# Designing a minibinder against a RinA family transcriptional activator

The target was a RinA family phage transcriptional activator from Lactobacillaceae, and the sequence used may represent one domain of the protein.

Target sequence: MADKIDKLFSDYFSGVINMRIQVRRLELSLPKQTDENIGGGRALNVNRNPVDSKLIAEESDRELKYLFTEIRMIEEFLKTITNDMIQLLKWRYDTRDRHTWQLISYKMHKSKSQCQRDLNFVKEQFENSIWNRLVDMSM

The site was mostly helical. On the target, a polar stretch from Asp3 to Asp11 led into a greasier strip of Val16, Met19, Val23, Leu26 and Leu30, bordered by Arg20, Arg24 and Glu27. Target residues from Arg92 to Arg98 formed another edge.

The starting binder had 73 residues, with an acidic N-terminal segment and two helices that both met the target.

Starting sequence: DDDDDDEEEEDEEIADNMEFAPRIRRLIIRIARRMAGNNSPRLRRQLAILIKLLAPVERQIIILEAMKAERNQ

All structures and binding effects described here came from computation, with no laboratory measurement. Each step changed the binder and compared the result with the parent sequence, meaning the best design up to that point.

## Step 1: Arg59Trp

Arg59Trp made predicted binding far weaker. In helix 2, the arginine had rested against target Thr95. The variant had no reliable pose, so its contacts could not be read, though a rigid, bulky indole may have fitted poorly where a flexible side chain had lain. The change was dropped.

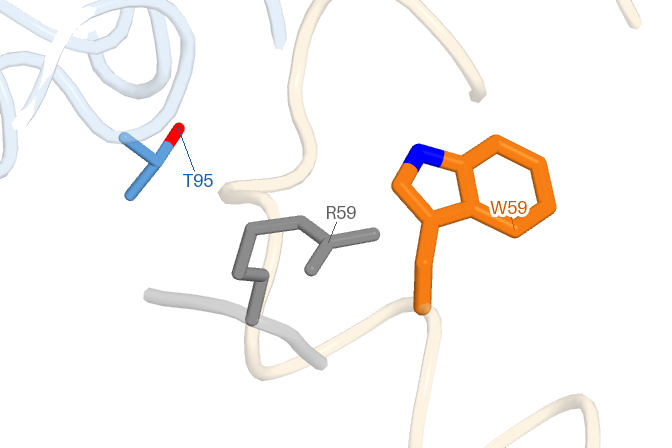
Arg59Trp laid onto the earlier design's pose beside target Thr95, with the old side chain in gray, the new one in orange and the target in blue. Here and below, any dashes link polar atoms that lie close in one sampled model; the discussion ignores those that don't recur across predictions.

## Step 2: Glu10Pro

Glu10Pro was predicted to boost binding and entered the parent sequence. The glutamate, in helix 1, had sat close to the like-charged target Asp3, whereas proline only grazed target Glu63. Relief of repulsion was a plausible cause, and proline is also often well tolerated at the start of a helix.

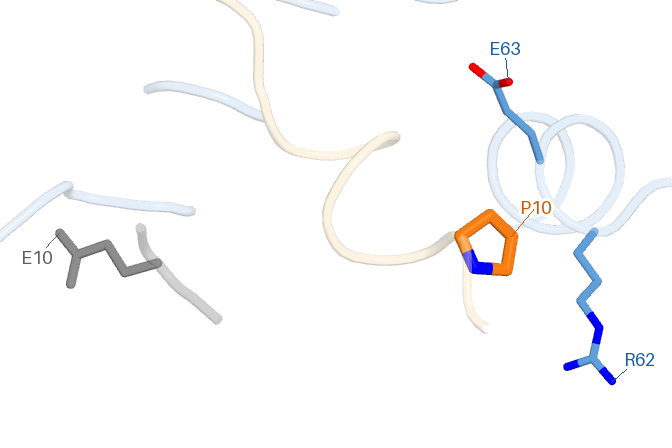
Glu10Pro near target Arg62 and Glu63, with the old binder laid onto the new pose.

## Step 3: Asp6Leu + Glu13Met + Arg42Asp

Asp6Leu + Glu13Met + Arg42Asp gave a better predicted binder, and all three changes were carried forward. Glu13 in helix 1 had no lasting contact in the parent sequence, but methionine packed against target Asp3, Lys4 and Lys7. Its flexible, nonpolar chain suits the hydrocarbon stems of lysines.

Loop position 6 made no steady contact with either side chain, and position 42 in helix 2 gave up a marginal touch on target Ser29. Met13 was the most visible difference, but its share of the gain was not isolated.

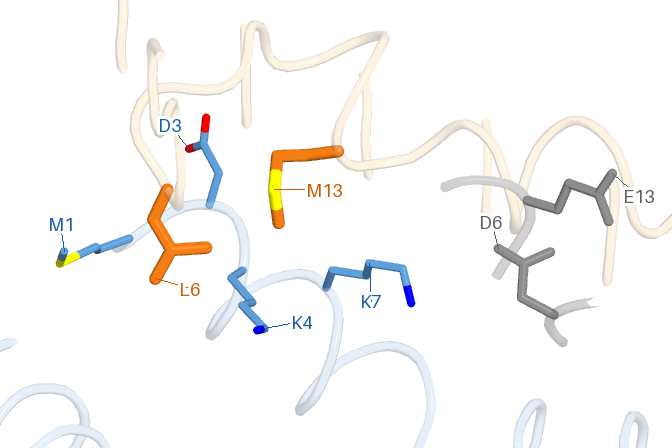
Glu13Met and Asp6Leu with target Met1, Asp3, Lys4 and Lys7, the old binder laid onto the new pose.

## Step 4: Gln60Leu

With Gln60Leu, the design ranked far worse and was discarded. The helix 2 glutamine had hydrogen-bonded to target Ser10 and Asp11 while packing on Val16 and Thr95. Leucine kept the packing but could form neither bond. The pose shifted, and binder Asn17 also lost its hydrogen bond to target Asp11. This spot appeared to need a polar tip as well as a snug fit.

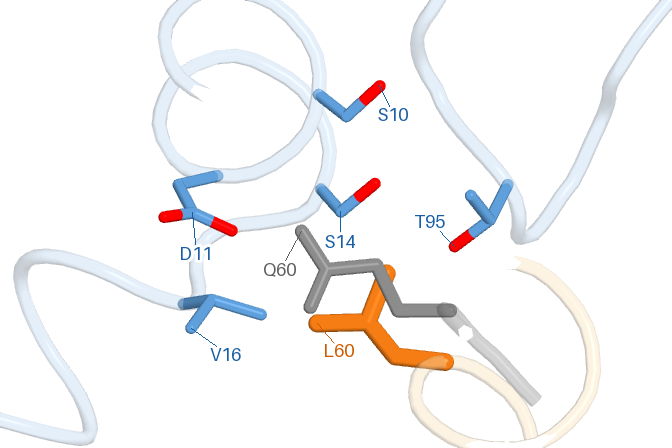
Gln60Leu among target Ser10, Asp11, Ser14, Val16 and Thr95.

## Step 5: Glu12Val

Glu12Val left predicted binding about the same. Neither side chain at this helix 1 position engaged the target steadily, and new packing between binder Asp16 and target Lys7 brought no clear benefit. The parent sequence kept Glu12.

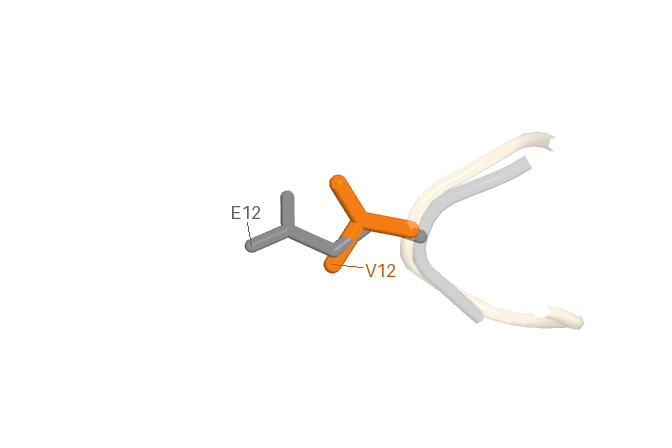
Glu12Val, with no target residue close enough to be drawn.

## Step 6: Asp16Tyr

Predicted binding was weaker after Asp16Tyr, which was not kept. In helix 1, Asp16 had formed a salt bridge with target Lys7 and a backbone hydrogen bond to target Arg20. Tyrosine merely brushed Arg20, and the links from binder Met13 to target Asp3 and from binder Asn17 to target Asp11 disappeared. A neutral ring seemed a poor substitute for an acid between two basic residues.

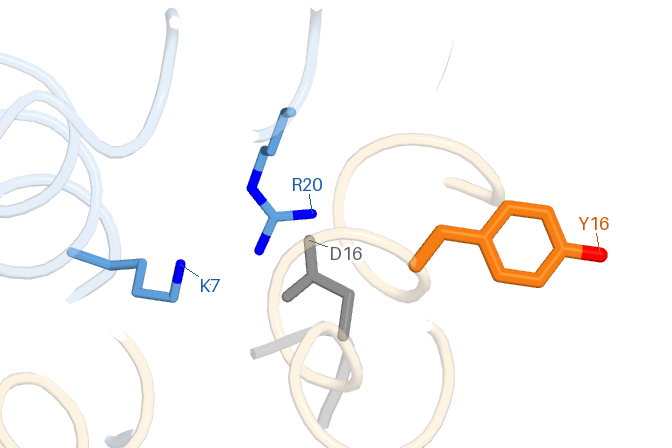
Asp16Tyr beside target Lys7 and Arg20.

## Step 7: Asp5Glu + Glu9Met + Leu64Asp

Asp5Glu + Glu9Met + Leu64Asp ranked far worse, so the parent sequence stood. In the N-terminal loop, position 5 stayed free of the target and Met9 gained packing on target Tyr66. In helix 2, Leu64 had lightly touched target Asp6, Lys7 and Ser10, and its replacement put a negative charge near target Asp11. The pose moved and binder Gln60 lost its bond to Asp11. Repulsion was a likely contributor, although this step could not separate the changes.

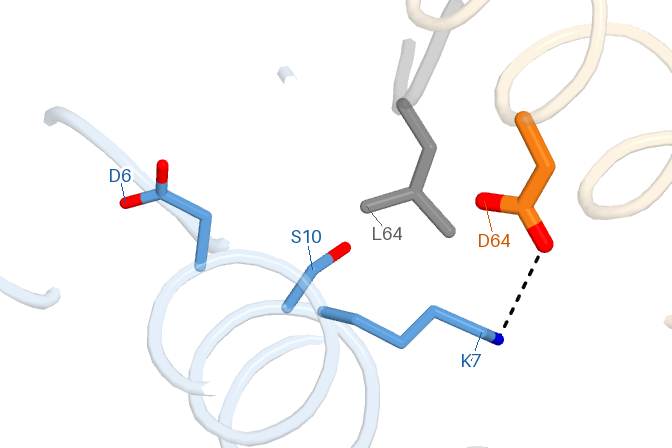
Leu64Asp near target Asp6, Lys7 and Ser10.

## Step 8: Leu64Asp

Leu64Asp alone was predicted to diminish binding and was rejected. The aspartate again lay near target Asp11, and binder Gln60 again lost its bond to that residue. Binder Asp16 also lost its salt bridge to target Lys7, and new contacts from helix 1 did not compensate. A position with little direct contact could thus still matter, probably through charge. The drop was smaller than in step 7, suggesting that the loop changes had added to that loss.

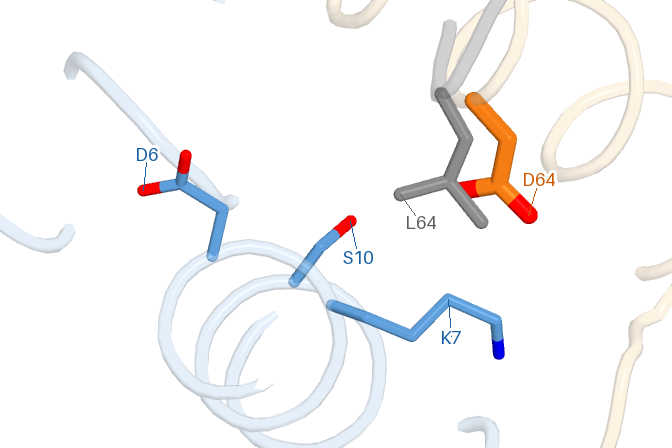
Leu64Asp on its own, with target Asp6, Lys7 and Ser10.

## Step 9: Asp5Leu + Leu27Lys + Ile63Glu

Asp5Leu + Leu27Lys + Ile63Glu produced a poorer predicted binder and went no further. Position 5 remained out of contact. In helix 1, Lys27 formed a salt bridge with target Glu27 but lost the leucine's packing on target Leu26. In helix 2, Glu63 still touched target Thr95 but traded the isoleucine's packing on target Arg98 for a salt bridge.

The bridge from binder Asp16 to target Lys7 was lost as well. Exposed ion pairs compete with water, and these may have been worth less than the packing they replaced.

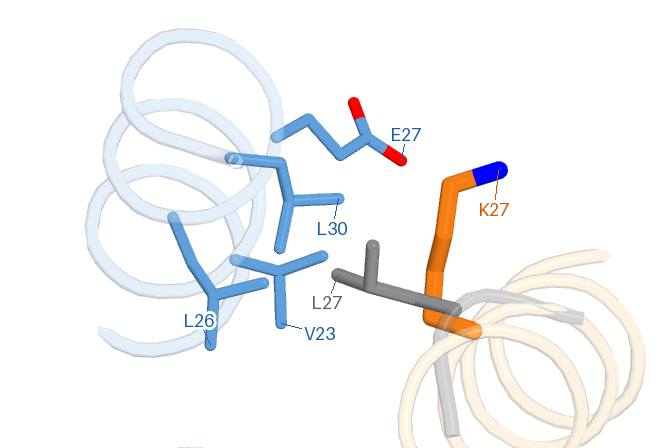
Leu27Lys against target Val23, Leu26, Glu27 and Leu30.

## Step 10: Asp16Ser

Asp16Ser weakened predicted binding sharply, and the aspartate was retained. Serine preserved the backbone hydrogen bond to target Arg20 but lacked the salt bridge to target Lys7. Since both a small and a large neutral residue had fared worse, charge was the likeliest requirement. The contacts did not explain why serine cost more than tyrosine.

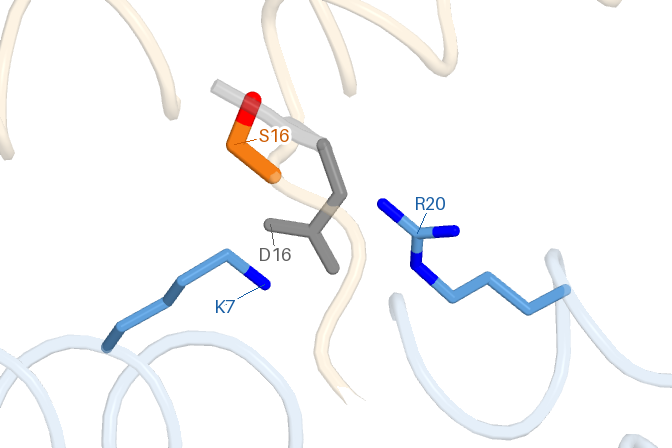
Asp16Ser beside target Lys7 and Arg20.

## Step 11: Glu70Leu

Glu70Leu ranked far worse than the parent sequence and was set aside. Near the end of helix 2, the glutamate had paired with target Arg92, while leucine found no steady partner. The pose shifted, and binder Asp16 and Asn17 lost their hydrogen bonds to target Arg20 and Asp11. The salt bridge may therefore have helped position the whole binder.

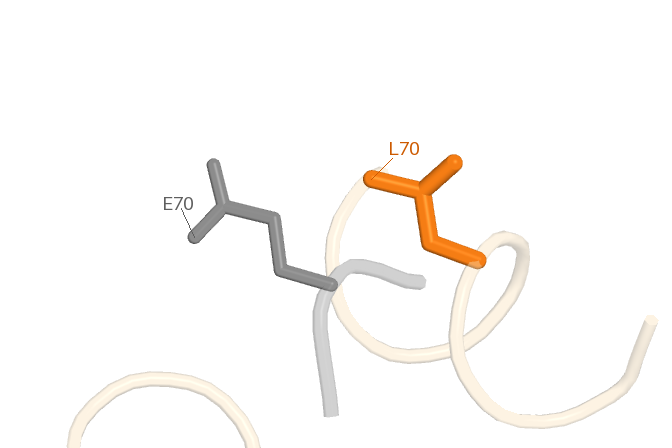
Glu70Leu with the old binder laid onto the new pose and no target residue near enough to be drawn.

## Step 12: Asn17Thr

Asn17Thr was predicted to diminish binding, so Asn17 stayed. From helix 1, the asparagine had hydrogen-bonded to target Asp11, but threonine only skimmed target Lys7, Asp11 and Arg20. Its shorter, branched side chain probably could not place a donor where the amide had.

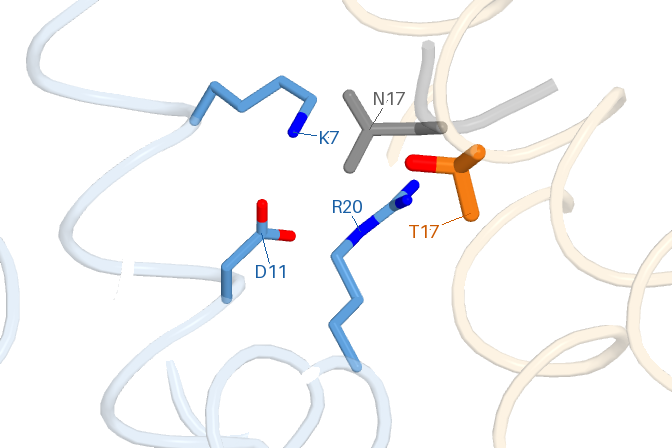
Asn17Thr near target Lys7, Asp11 and Arg20.

## Step 13: Phe20Trp + Arg59Lys + Arg71Gln

Phe20Trp + Arg59Lys + Arg71Gln made a much poorer predicted binder and was abandoned. Phe20 in helix 1 had nestled against target Val16, Met19, Arg20 and Val23, and the larger tryptophan kept only Arg20 and Val23. Lys59 lost a faint contact with target Thr95. At the end of helix 2, Gln71 lost the arginine's salt bridges to target Asp3 and Asp6. The pose shifted, and either poorer ring fit or lost charge pairing could have contributed.

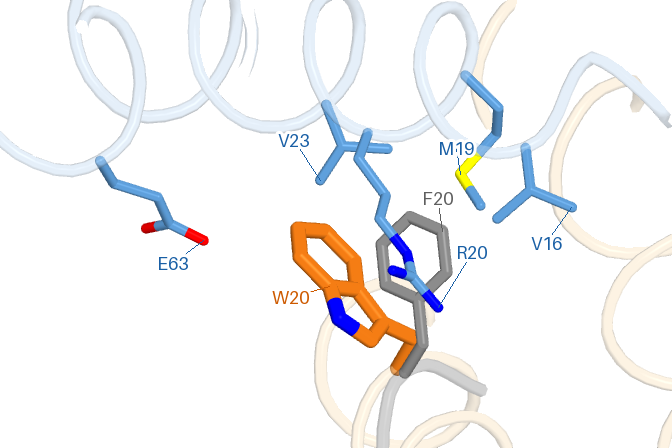
Phe20Trp among target Val16, Met19, Arg20, Val23 and Glu63.

## Step 14: Asp5Glu

Asp5Glu ranked about level with the parent sequence and was not adopted. Both acids lacked steady target contact at this loop position. This made Glu9Met, at least in combination with Leu64Asp, the likelier source of the extra loss in step 7.

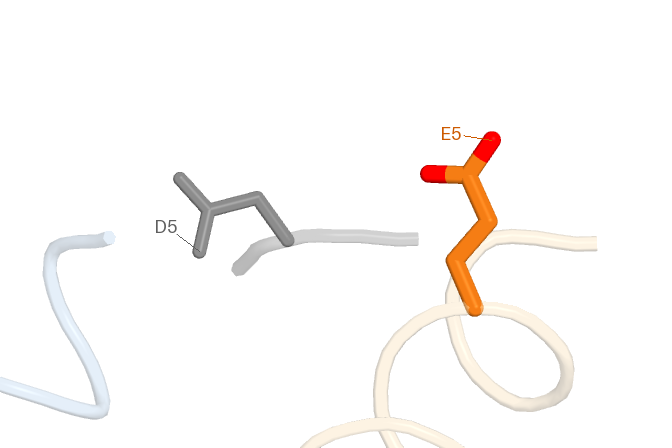
Asp5Glu with the old binder laid onto the new pose and no target residue within drawing range.

## Step 15: Asp5His + Met13Pro + Asp16Glu

Predicted binding hardly moved with Asp5His + Met13Pro + Asp16Glu, and the parent sequence was retained. His5 made no steady contact, and Pro13 packed on target Asp3, Lys4 and Lys7 as methionine had. Glu16 preserved the salt bridge to target Lys7 and the backbone bond to target Arg20, and added packing on Lys7. This fitted a need for negative charge at position 16, though offsetting effects could not be excluded.

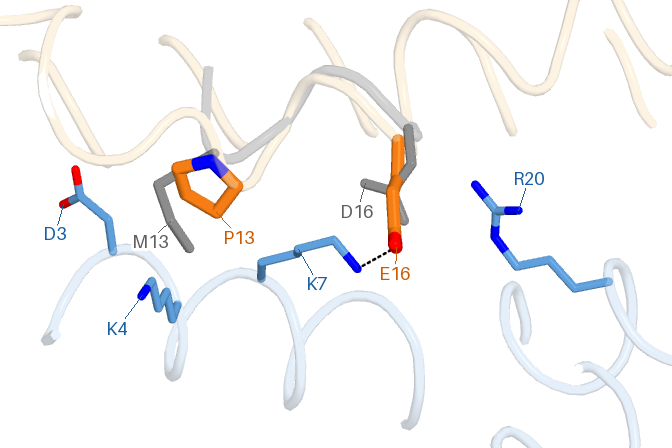
Asp16Glu and Met13Pro with target Asp3, Lys4, Lys7 and Arg20.

## Step 16: Met13Glu + Arg23Ala + Gln60Leu

Met13Glu + Arg23Ala + Gln60Leu left predicted binding far weaker and was discarded. Glu13 kept only the contact with target Lys7. In helix 1, Ala23 escaped the arginine's closeness to target Arg20 and Arg24 but forfeited its salt bridges to target Glu27 and Glu63. Leu60 again lacked the bonds to target Ser10 and Asp11, and the pose shifted. Gln60Leu alone had already caused a large drop, so the cost of the other changes remained uncertain.

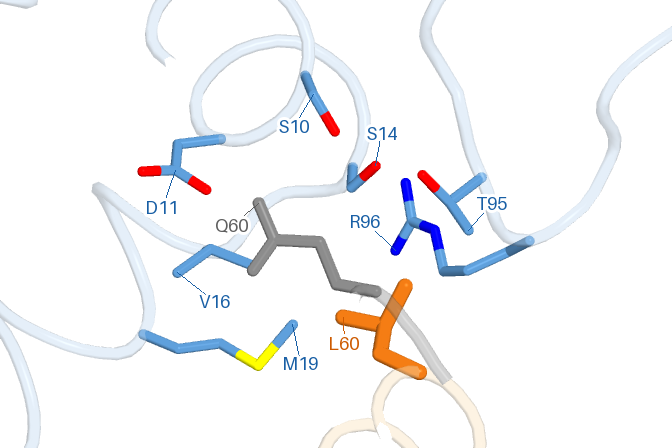
Gln60Leu with nearby target residues including Ser10, Asp11, Ser14, Val16 and Thr95.

## Step 17: Arg30Val + Gln46Leu + Arg71Gln

Arg30Val + Gln46Leu + Arg71Gln ranked worse and was not carried forward. In helix 1, Arg30 had packed on target Leu30 and hydrogen-bonded to the backbone of target Pro31, and the shorter valine did neither. Leu46 in helix 2 touched target Leu26 as glutamine had, but binder Leu27 and Ile31 lost hold of that residue. Gln71 replaced the salt bridges to target Asp3 and Asp6 with a hydrogen bond to Asp6. The loss of either arginine could have mattered.

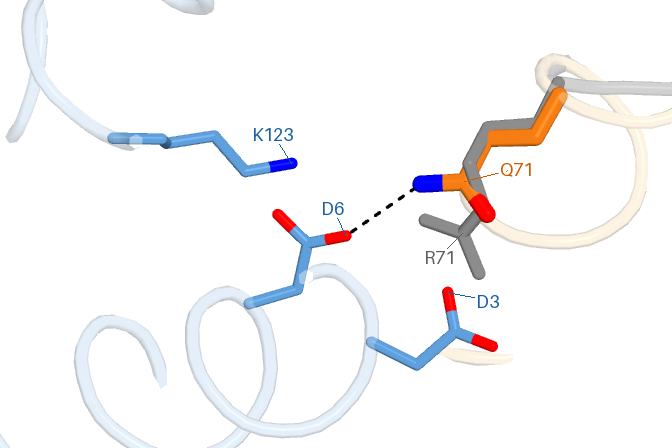
Arg71Gln near target Asp3, Asp6 and Lys123.

## The final design

The best design was the one from step 3, carrying Asp6Leu + Glu10Pro + Glu13Met + Arg42Asp. It ranked far better than the start, and its interface was predicted with confidence.

Final sequence: DDDDDLEEEPDEMIADNMEFAPRIRRLIIRIARRMAGNNSPDLRRQLAILIKLLAPVERQIIILEAMKAERNQ

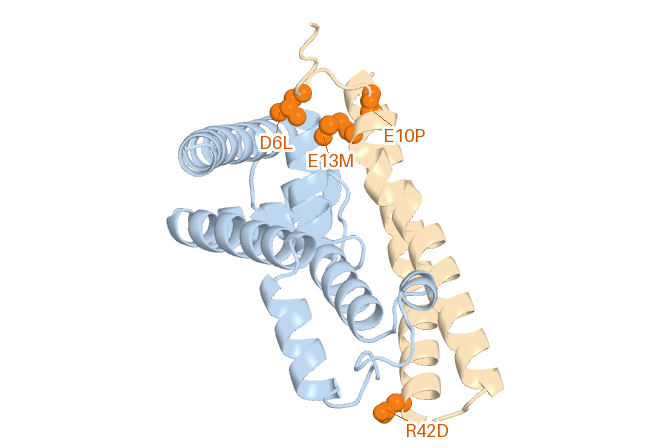
The final complex, with the target in pale blue, the binder in pale orange and side chains that differ from the start as orange spheres.

## What this target wants from a binder

The predictions favored precise polar pairing around a hydrophobic strip. Single changes gave the clearest evidence: the binder did best with an acid at 16 for target Lys7, an acid at 70 for target Arg92, and the amides of Asn17 and Gln60 for target Asp11, with Gln60 also reaching target Ser10.

Evidence from combined changes was less direct. It favored nonpolar packing from binder position 13 on target Lys4 and Lys7, from Phe20 on the patch of target Val16, Met19 and Val23, from Leu27 on target Leu26, and from Ile63 on target Thr95 and Arg98. Binder arginines at 23, 30 and 71 supplied salt bridges or a backbone hydrogen bond, but none was tested alone.

The predictions disfavored acids at binder positions 10 and 64, near target Asp3 and Asp11, as well as tryptophan at 59 and leucine in place of the polar partners at 60 and 70. Positions 5 and 12 offered little to gain with the residues tried.